The target is a SPOR domain-containing protein from Xanthomonadaceae, possibly just one domain of it: MAAAPKTSPTVPTPAPVPERCASLGPYPARADADAALARIRGQATRSSVREDKDAGVSTFRVMLPNVGDRAAAQALVKRIAAAGIGDYYVIAQGEDNSVALGQYQSRERAERRQASLVSAGFPAQLLPSGTGQSRWWIDVRSASAPTALQGAAGATRQRSLDCSALR

The starting binder is a nanobody: QVQLVESGGGLVQAGGSLRLSCTASGRTSSIVYMAWFRQAPGKEREFLATVFWGSGSTYYMDSVKGRFTISRDKGKNTVYLQMDSLKPEDTAVYYCTALSKSDPYPLYWGQGTQVTVSS

Backbone model:
Amino acid sequence: MAAAPKTSPTVPTPAPVPERCASLGPYPARADADAALARIRGQATRSSVREDKDAGVSTFRVMLPNVGDRAAAQALVKRIAAAGIGDYYVIAQGEDNSVALGQYQSRERAERRQASLVSAGFPAQLLPSGTGQSRWWIDVRSASAPTALQGAAGATRQRSLDCSALR
Amino acid sequence: QVQLVESGGGLVQAGGSLRLSCTASGRTSSIVYMAWFRQAPGKEREFLATVFWGSGSTYYMDSVKGRFTISRDKGKNTVYLQMDSLKPEDTAVYYCTALSKSDPYPLYWGQGTQVTVSS
Repeated sequence: MAAAPKTSPTVPTPAPVPERCASLGPYPARADADAALARIRGQATRSSVREDKDAGVSTFRVMLPNVGDRAAAQALVKRIAAAGIGDYYVIAQGEDNSVALGQYQSRERAERRQASLVSAGFPAQLLPSGTGQSRWWIDVRSASAPTALQGAAGATRQRSLDCSALR
Repeated sequence: QVQLVESGGGLVQAGGSLRLSCTASGRTSSIVYMAWFRQAPGKEREFLATVFWGSGSTYYMDSVKGRFTISRDKGKNTVYLQMDSLKPEDTAVYYCTALSKSDPYPLYWGQGTQVTVSS
């Protein structure tokens, strides 16, 4: 007579699989991303299609282009200087002068410069420069593994995404 | 000395349209550009669009491009902002500005006109 030990512990309820957020892509056109999203929509609790307008952009210029003749450009520069803003110069092209206000490799730095000019009341423009086209991405929130979603969506890349970005 | 007076603000339903005007008076012969800005409560001032008076060149921020159109009538010293496909987030006070090339190169602001877009 041998008493086998009982398996005592209740099998724990499996923890819910935590949702993860990822970006899948890139796709060359909006329609490609839309079709790929359709293939995975049953696995996503949240999703959106996003344009990366900066794909192929190498620099971001902050400037006031086409301000007019030399007198107009000079007036604008004097006003910018009077507002305490430096690091500018006039690009003279006959009757079609411009004021350069910075050139940056990141959009965020250029946007900060643009915002300071706007705060002072100047309509500074942000002009991306480069040779590439926009690319499209699917941002998704799902309990499915990002690699499984990547395969189902036909995406060449998968990137981790903070779920707060999907709001 | 230049005076800027905005008009055309009001209440409009989402999807609707408004046209804002800004008329400059006084010593207007030296205007370099006129521009539209807006400010919603609790938010920073936002640049929307500009037109350079000599060249006629225009520029739009991405947030309004395709929905808003800036234009000028030099004979009336007036700039317009046609606002189409309005959204509740367009609710703000809209300001006109002008830069003069007359020494000391003043930057003038209007008093603003309220635009309210209801859902």

The site spans a target loop from Pro65 to Gly68, a helical face bearing Ala72, Leu76 and Arg79, and a stretch from Val118 to Gln125. Numbering runs sequentially along each chain, with no antibody scheme. All structures and binding outcomes here are computed, not measured. Each trial swaps binder residues in the parent, the best design so far.

In CDR1, Tyr33 rests on the target's Pro123. Does the Y33V variant bind more tightly than the parent?

Prediction: No, far less tightly. No reliable pose emerges, perhaps because valine is too short to replace a ring lying against proline.

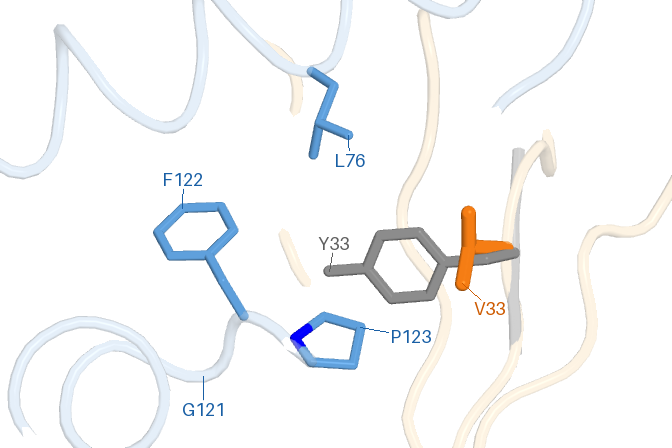
Y33V laid onto the parent's pose near target Leu76 and Pro123, with the old side chain gray, the new one orange and target residues blue. In every panel, a dashed line is a polar contact in that particular model; only those that persist from model to model count as bonds in the text.

In CDR2, Tyr59 lies against target Gln125 and hydrogen-bonds to the Leu126 backbone. Does Y59V raise, lower or preserve binding?

Prediction: It lowers it. The placement becomes uncertain; valine lacks both the reach and the hydroxyl that tyrosine seems to use.

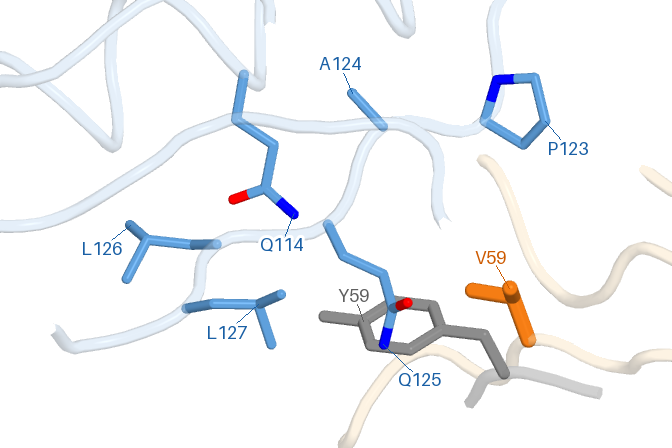
Y59V beside target Gln125 and Leu126.

In CDR3, Leu99 meets target Leu76 and Arg79, while Leu107 covers Gly121. With L99R and L107E, does binding drop?

Prediction: Yes, steeply. No convincing complex forms. Charges are probably costly at these nonpolar contacts, though either swap could be responsible.

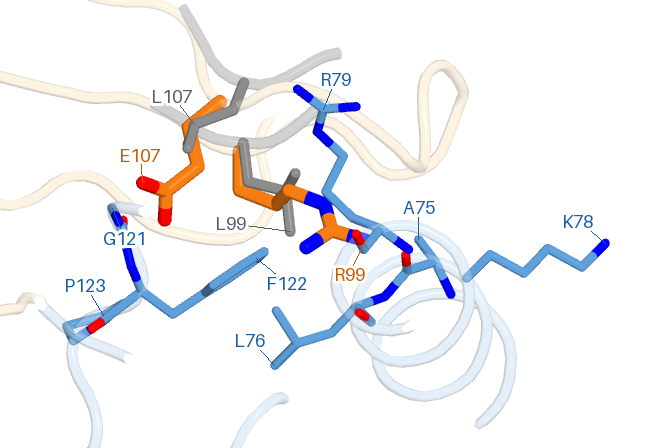
L99R and L107E laid onto the parent's pose near target Leu76, Arg79 and Gly121.

Tyr33 sits on target Pro123, and Pro106 grazes target Arg79. Do Y33F and P106K bring stronger binding?

Prediction: Yes, stronger binding results, and both swaps carry forward. Phe33 brushes target Leu76, and Lys106 only skims Arg79. The binder's Tyr59 moves its hydrogen bond from the target's Leu126 backbone to that of Pro65. Shedding a hydroxyl may suit the nonpolar surroundings of position 33, but neither swap can claim the gain alone.

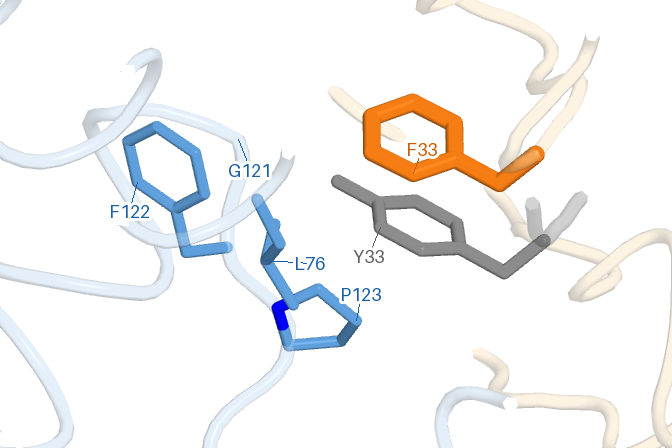
Y33F near target Leu76 and Pro123.

Phe52 leans on target Val67. Tyr105 contacts target Lys78 and Ala82, with a backbone hydrogen bond to Arg79. Does the variant with F52L and Y105F bind more tightly?

Prediction: No, much less tightly. Both swaps look mild, yet no dependable pose remains. The ring at 52, the hydroxyl at 105, or both may matter.

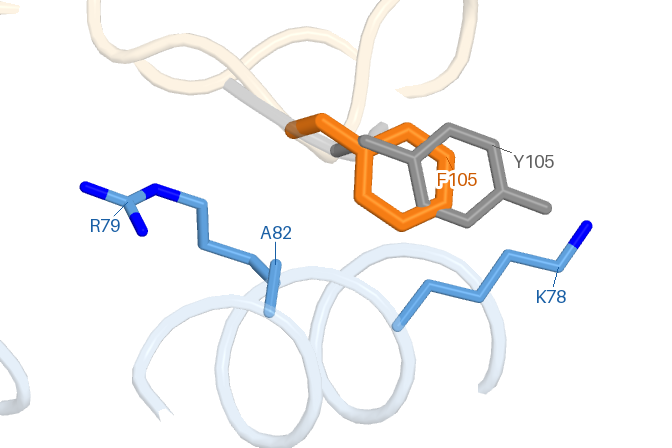
Y105F beside target Lys78, Arg79 and Ala82.

Consider F52H with Y59P. Phe52 covers target Val67, while Tyr59 touches Pro65 and Gln125 and bonds to the Pro65 backbone. Does binding rise, fall or hold?

Prediction: It falls sharply, leaving the pose unresolved. Histidine is a more polar partner for valine, and proline may distort the binder's strand as well as forfeit tyrosine's contacts.

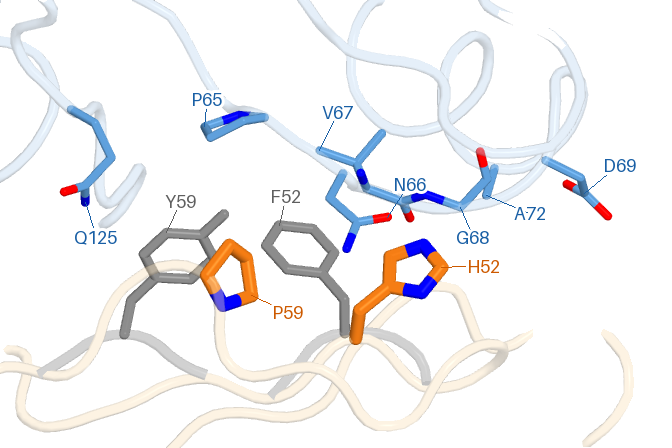
F52H and Y59P laid onto the parent's pose near target Pro65, Val67 and Gln125.

Assume F52Y and Y105E, replacing the ring on target Val67 and the ring along target Lys78 and Ala82. Does binding drop?

Prediction: Yes, it drops. Tyr52 keeps the Val67 contact and Phe33 settles against target Leu76, but Glu105 makes only glancing contact with Arg79 and Ala82. Lost aromatic surface at 105 is a plausible cause, which nearby positive charges apparently fail to offset.

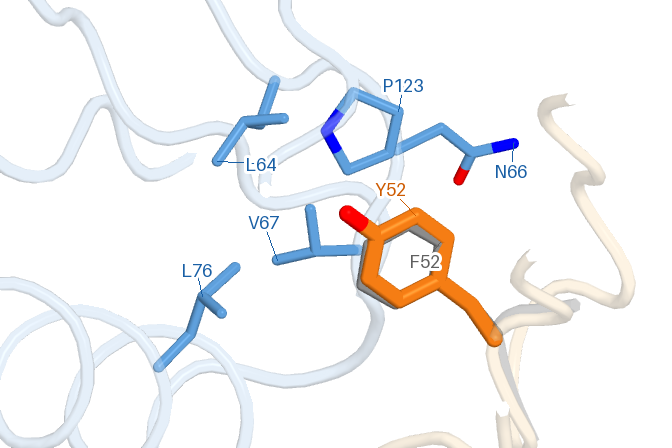
F52Y beside target Val67.

Lys101 forms a salt bridge with target Asp69 and touches Ala71, Ala72 and Ala75. Leu107 now lies against target Arg79. Do K101A and L107F strengthen binding?

Prediction: Yes, and both join the parent. Ala101 retains only a light touch on Ala75, while Phe107 spans the target's Arg79, Gly121 and Phe122. The broader ring may outweigh the loss of the salt bridge and of Tyr105's backbone bond, although the swaps are not separated here.

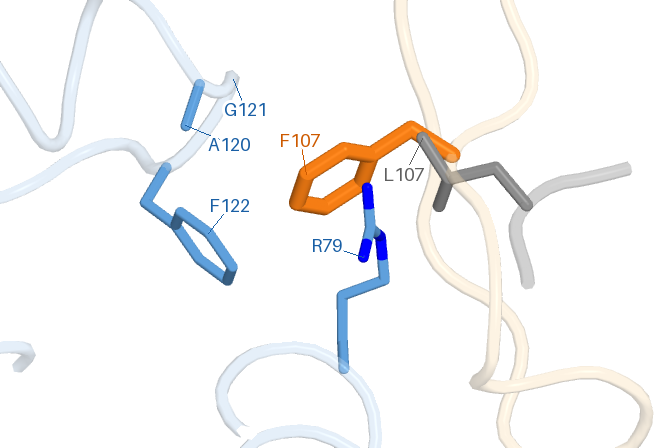
L107F among target Arg79, Gly121 and Phe122.

Val32 touches target Ala72. Tyr59 contacts target Pro65 and Gln125, hydrogen-bonding to Pro65 and Asn66. Does the variant with V32T and Y59M bind more tightly?

Prediction: No, far less tightly. The binder finds no secure position. Threonine adds polarity to a nonpolar contact, and methionine cannot supply tyrosine's hydroxyl; either could hurt.

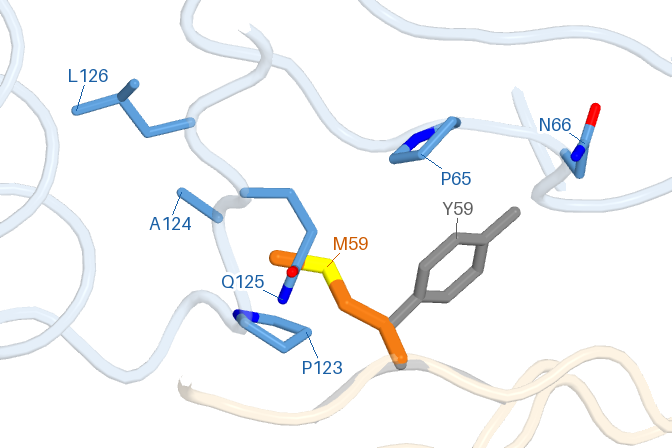
Y59M laid onto the parent's pose near target Pro65, Asn66 and Gln125.

Consider V32L and K106G, where Val32 meets target Ala72 and Lys106 just reaches Arg79. Is binding raised, lowered or preserved?

Prediction: It is greatly lowered, with no trustworthy pose. Leucine may crowd the target helix, or glycine may loosen CDR3.

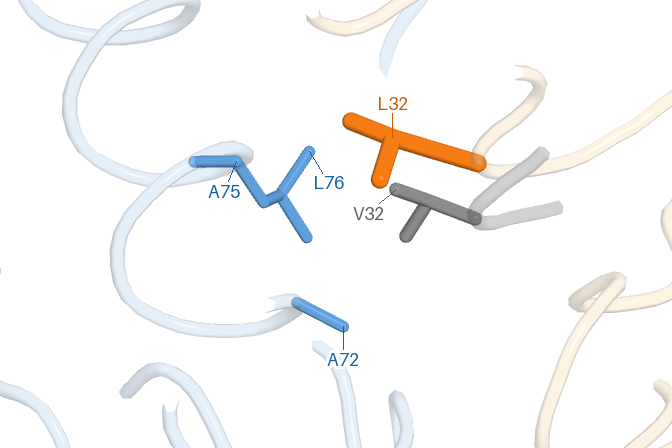
V32L beside target Ala72, Ala75 and Leu76.

Tyr59 links target Pro65, Asn66 and Gln125, and Phe107 covers Arg79, Gly121 and Phe122. If we introduce Y59R and F107Y, does binding drop?

Prediction: Yes, by a wide margin. The docking is unsettled. Flexible arginine may be a poor substitute for a flat ring, and a hydroxyl at 107 may be awkward to bury.

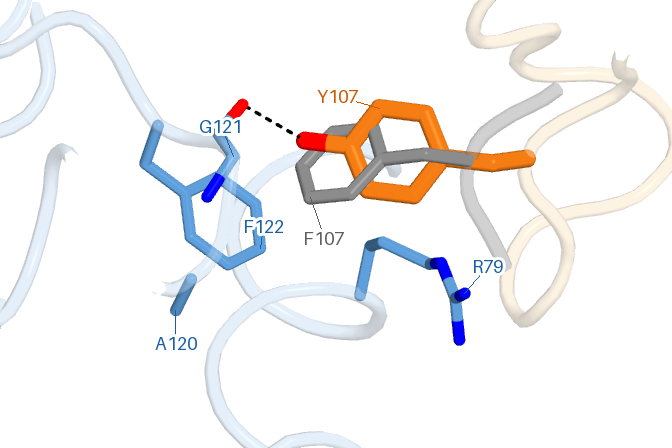
F107Y near target Arg79, Gly121 and Phe122.

Lys106 has only marginal contact with target Arg79. Does K106P, restoring the original residue, bring stronger binding?

Prediction: No, binding weakens greatly. Pro106 has no lasting target contact. Elsewhere, the binder's Pro104 leaves target Ala75, and Tyr59 abandons Pro65 for a hydrogen bond to Gln114. This lone swap shows that position 106 matters in this parent, probably through loop shape.

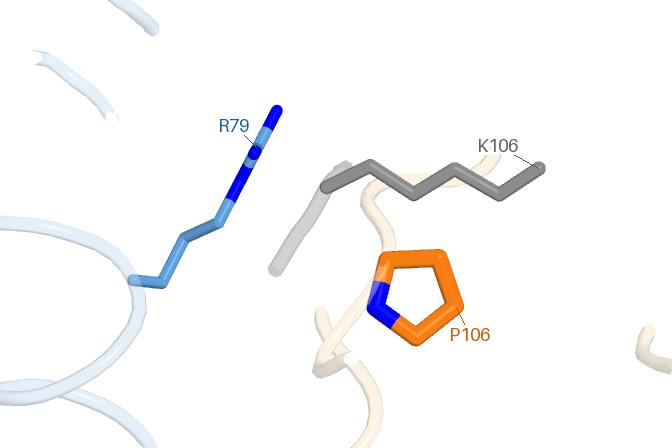
K106P near target Arg79.

Phe52 rests on target Val67, and Ser55 hydrogen-bonds to the Asn66 backbone. Do F52K and S55Y make binding tighter?

Prediction: No, much weaker. No credible pose is found. Lysine brings charge to a hydrophobic contact, and tyrosine may be too bulky for serine's close approach.

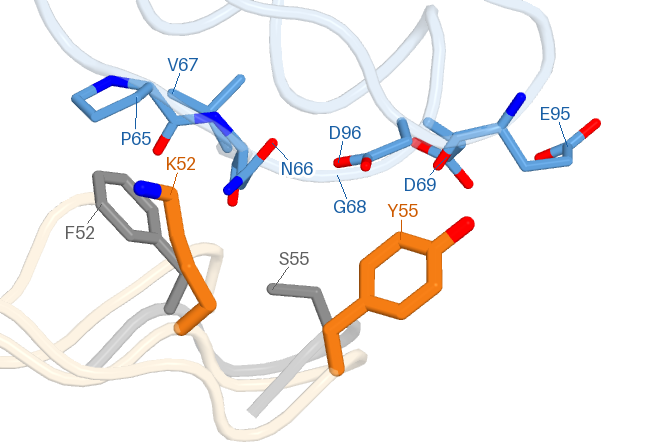
F52K and S55Y laid onto the parent's pose near target Asn66 and Val67.

Consider T58I, at a CDR2 residue with no persistent target contact. Does it raise, lower or preserve binding?

Prediction: It raises it, and the swap is kept. Ile58 also stays clear of the target, so contacts do not explain the gain. It might steady the strand carrying Tyr59.

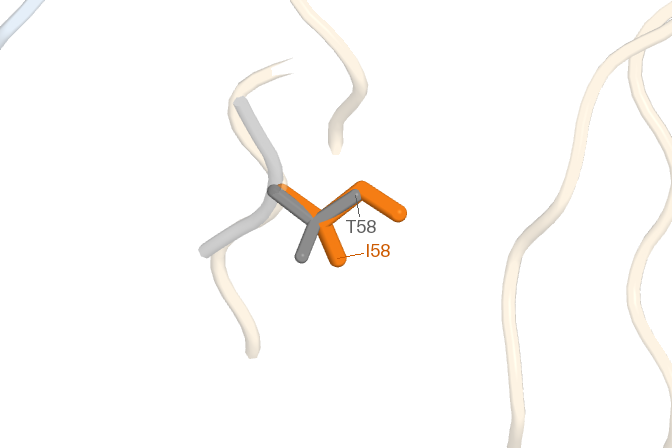
T58I, with no target residue close enough to be drawn.

Phe33 now bridges target Leu76 and Pro123, and Phe52 lies on Val67. Assuming F33R and F52Y, does binding drop?

Prediction: Yes, severely, and the pose is in doubt. Tyr52 kept its contact earlier, so suspicion falls more on arginine's charge between two nonpolar residues, though this pair cannot settle it.

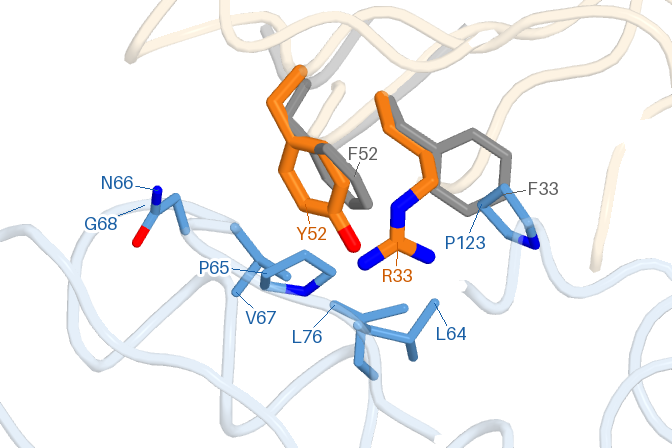
F33R and F52Y laid onto the parent's pose near target Val67, Leu76 and Pro123.

Thr50 touches target Pro123, and Leu99 nestles against Leu76 and Arg79. Do T50E and L99Y bring stronger binding?

Prediction: No, binding weakens drastically. No clear arrangement emerges. Glutamate may bury a charge against proline, and tyrosine may overfill leucine's space.

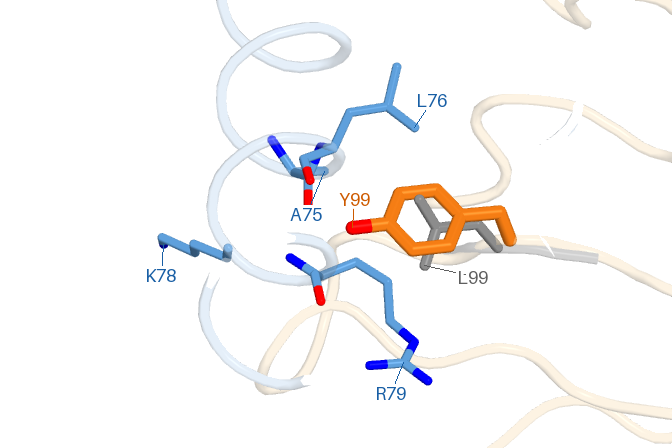
L99Y laid onto the parent's pose near target Leu76 and Arg79.

Phe107 spreads across target Arg79, Gly121 and Phe122. Does the F107G variant bind more tightly?

Prediction: No, far less tightly. Gly107 scarcely reaches Arg79, and the binder's Val32 and Phe33 both lose target Leu76. The ring seems to help seat the neighboring contacts as well as make its own.

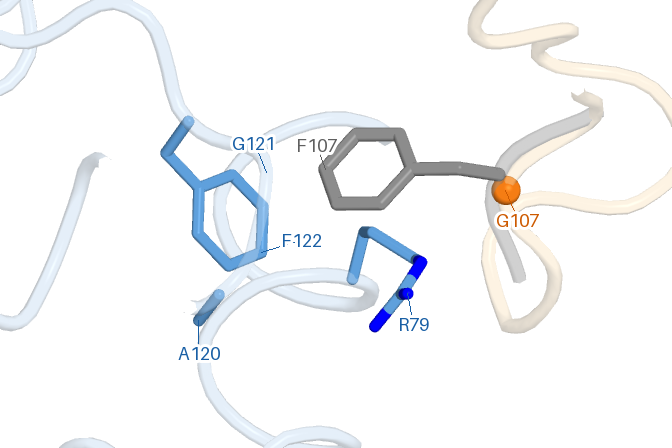
F107G near target Arg79, Gly121 and Phe122.

The best design overall carries Y33F, T58I, K101A, P106K and L107F. It has a confidently modelled interface and is predicted to bind far better than the starting nanobody.

Its sequence is: QVQLVESGGGLVQAGGSLRLSCTASGRTSSIVFMAWFRQAPGKEREFLATVFWGSGSIYYMDSVKGRFTISRDKGKNTVYLQMDSLKPEDTAVYYCTALSASDPYKFYWGQGTQVTVSS

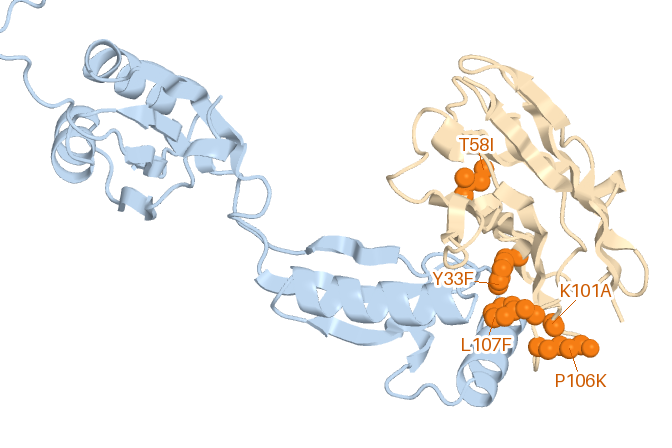
The whole final complex, with the target pale blue, the binder pale orange and side chains that differ from the start as orange spheres.

So what does this target want? The predictions favor a largely nonpolar binder face: Phe33 between target Leu76 and Pro123, Phe52 on Val67, and Phe107 across Arg79, Gly121 and Phe122. Compact Val32 and Leu99 fit against the target helix, while Thr50 and the framework's Phe37 and Phe47 cover the patch from Val118 to Pro123.

Around this core, they favor tyrosine at 59, reaching the target's Pro65 backbone, and at 105, along Lys78 and Ala82. Small polar Ser55 and Ser57 bond to the target's Asn66 backbone. Ile58 and Lys106 are preferred despite little or no contact, whereas the salt bridge from position 101 appears dispensable.

The predictions argue against shrinking the rings at 33, 59 and 107, or returning proline to 106. They also discourage charge or extra bulk at the close nonpolar contacts, though that lesson rests on paired swaps and is less certain for any single position.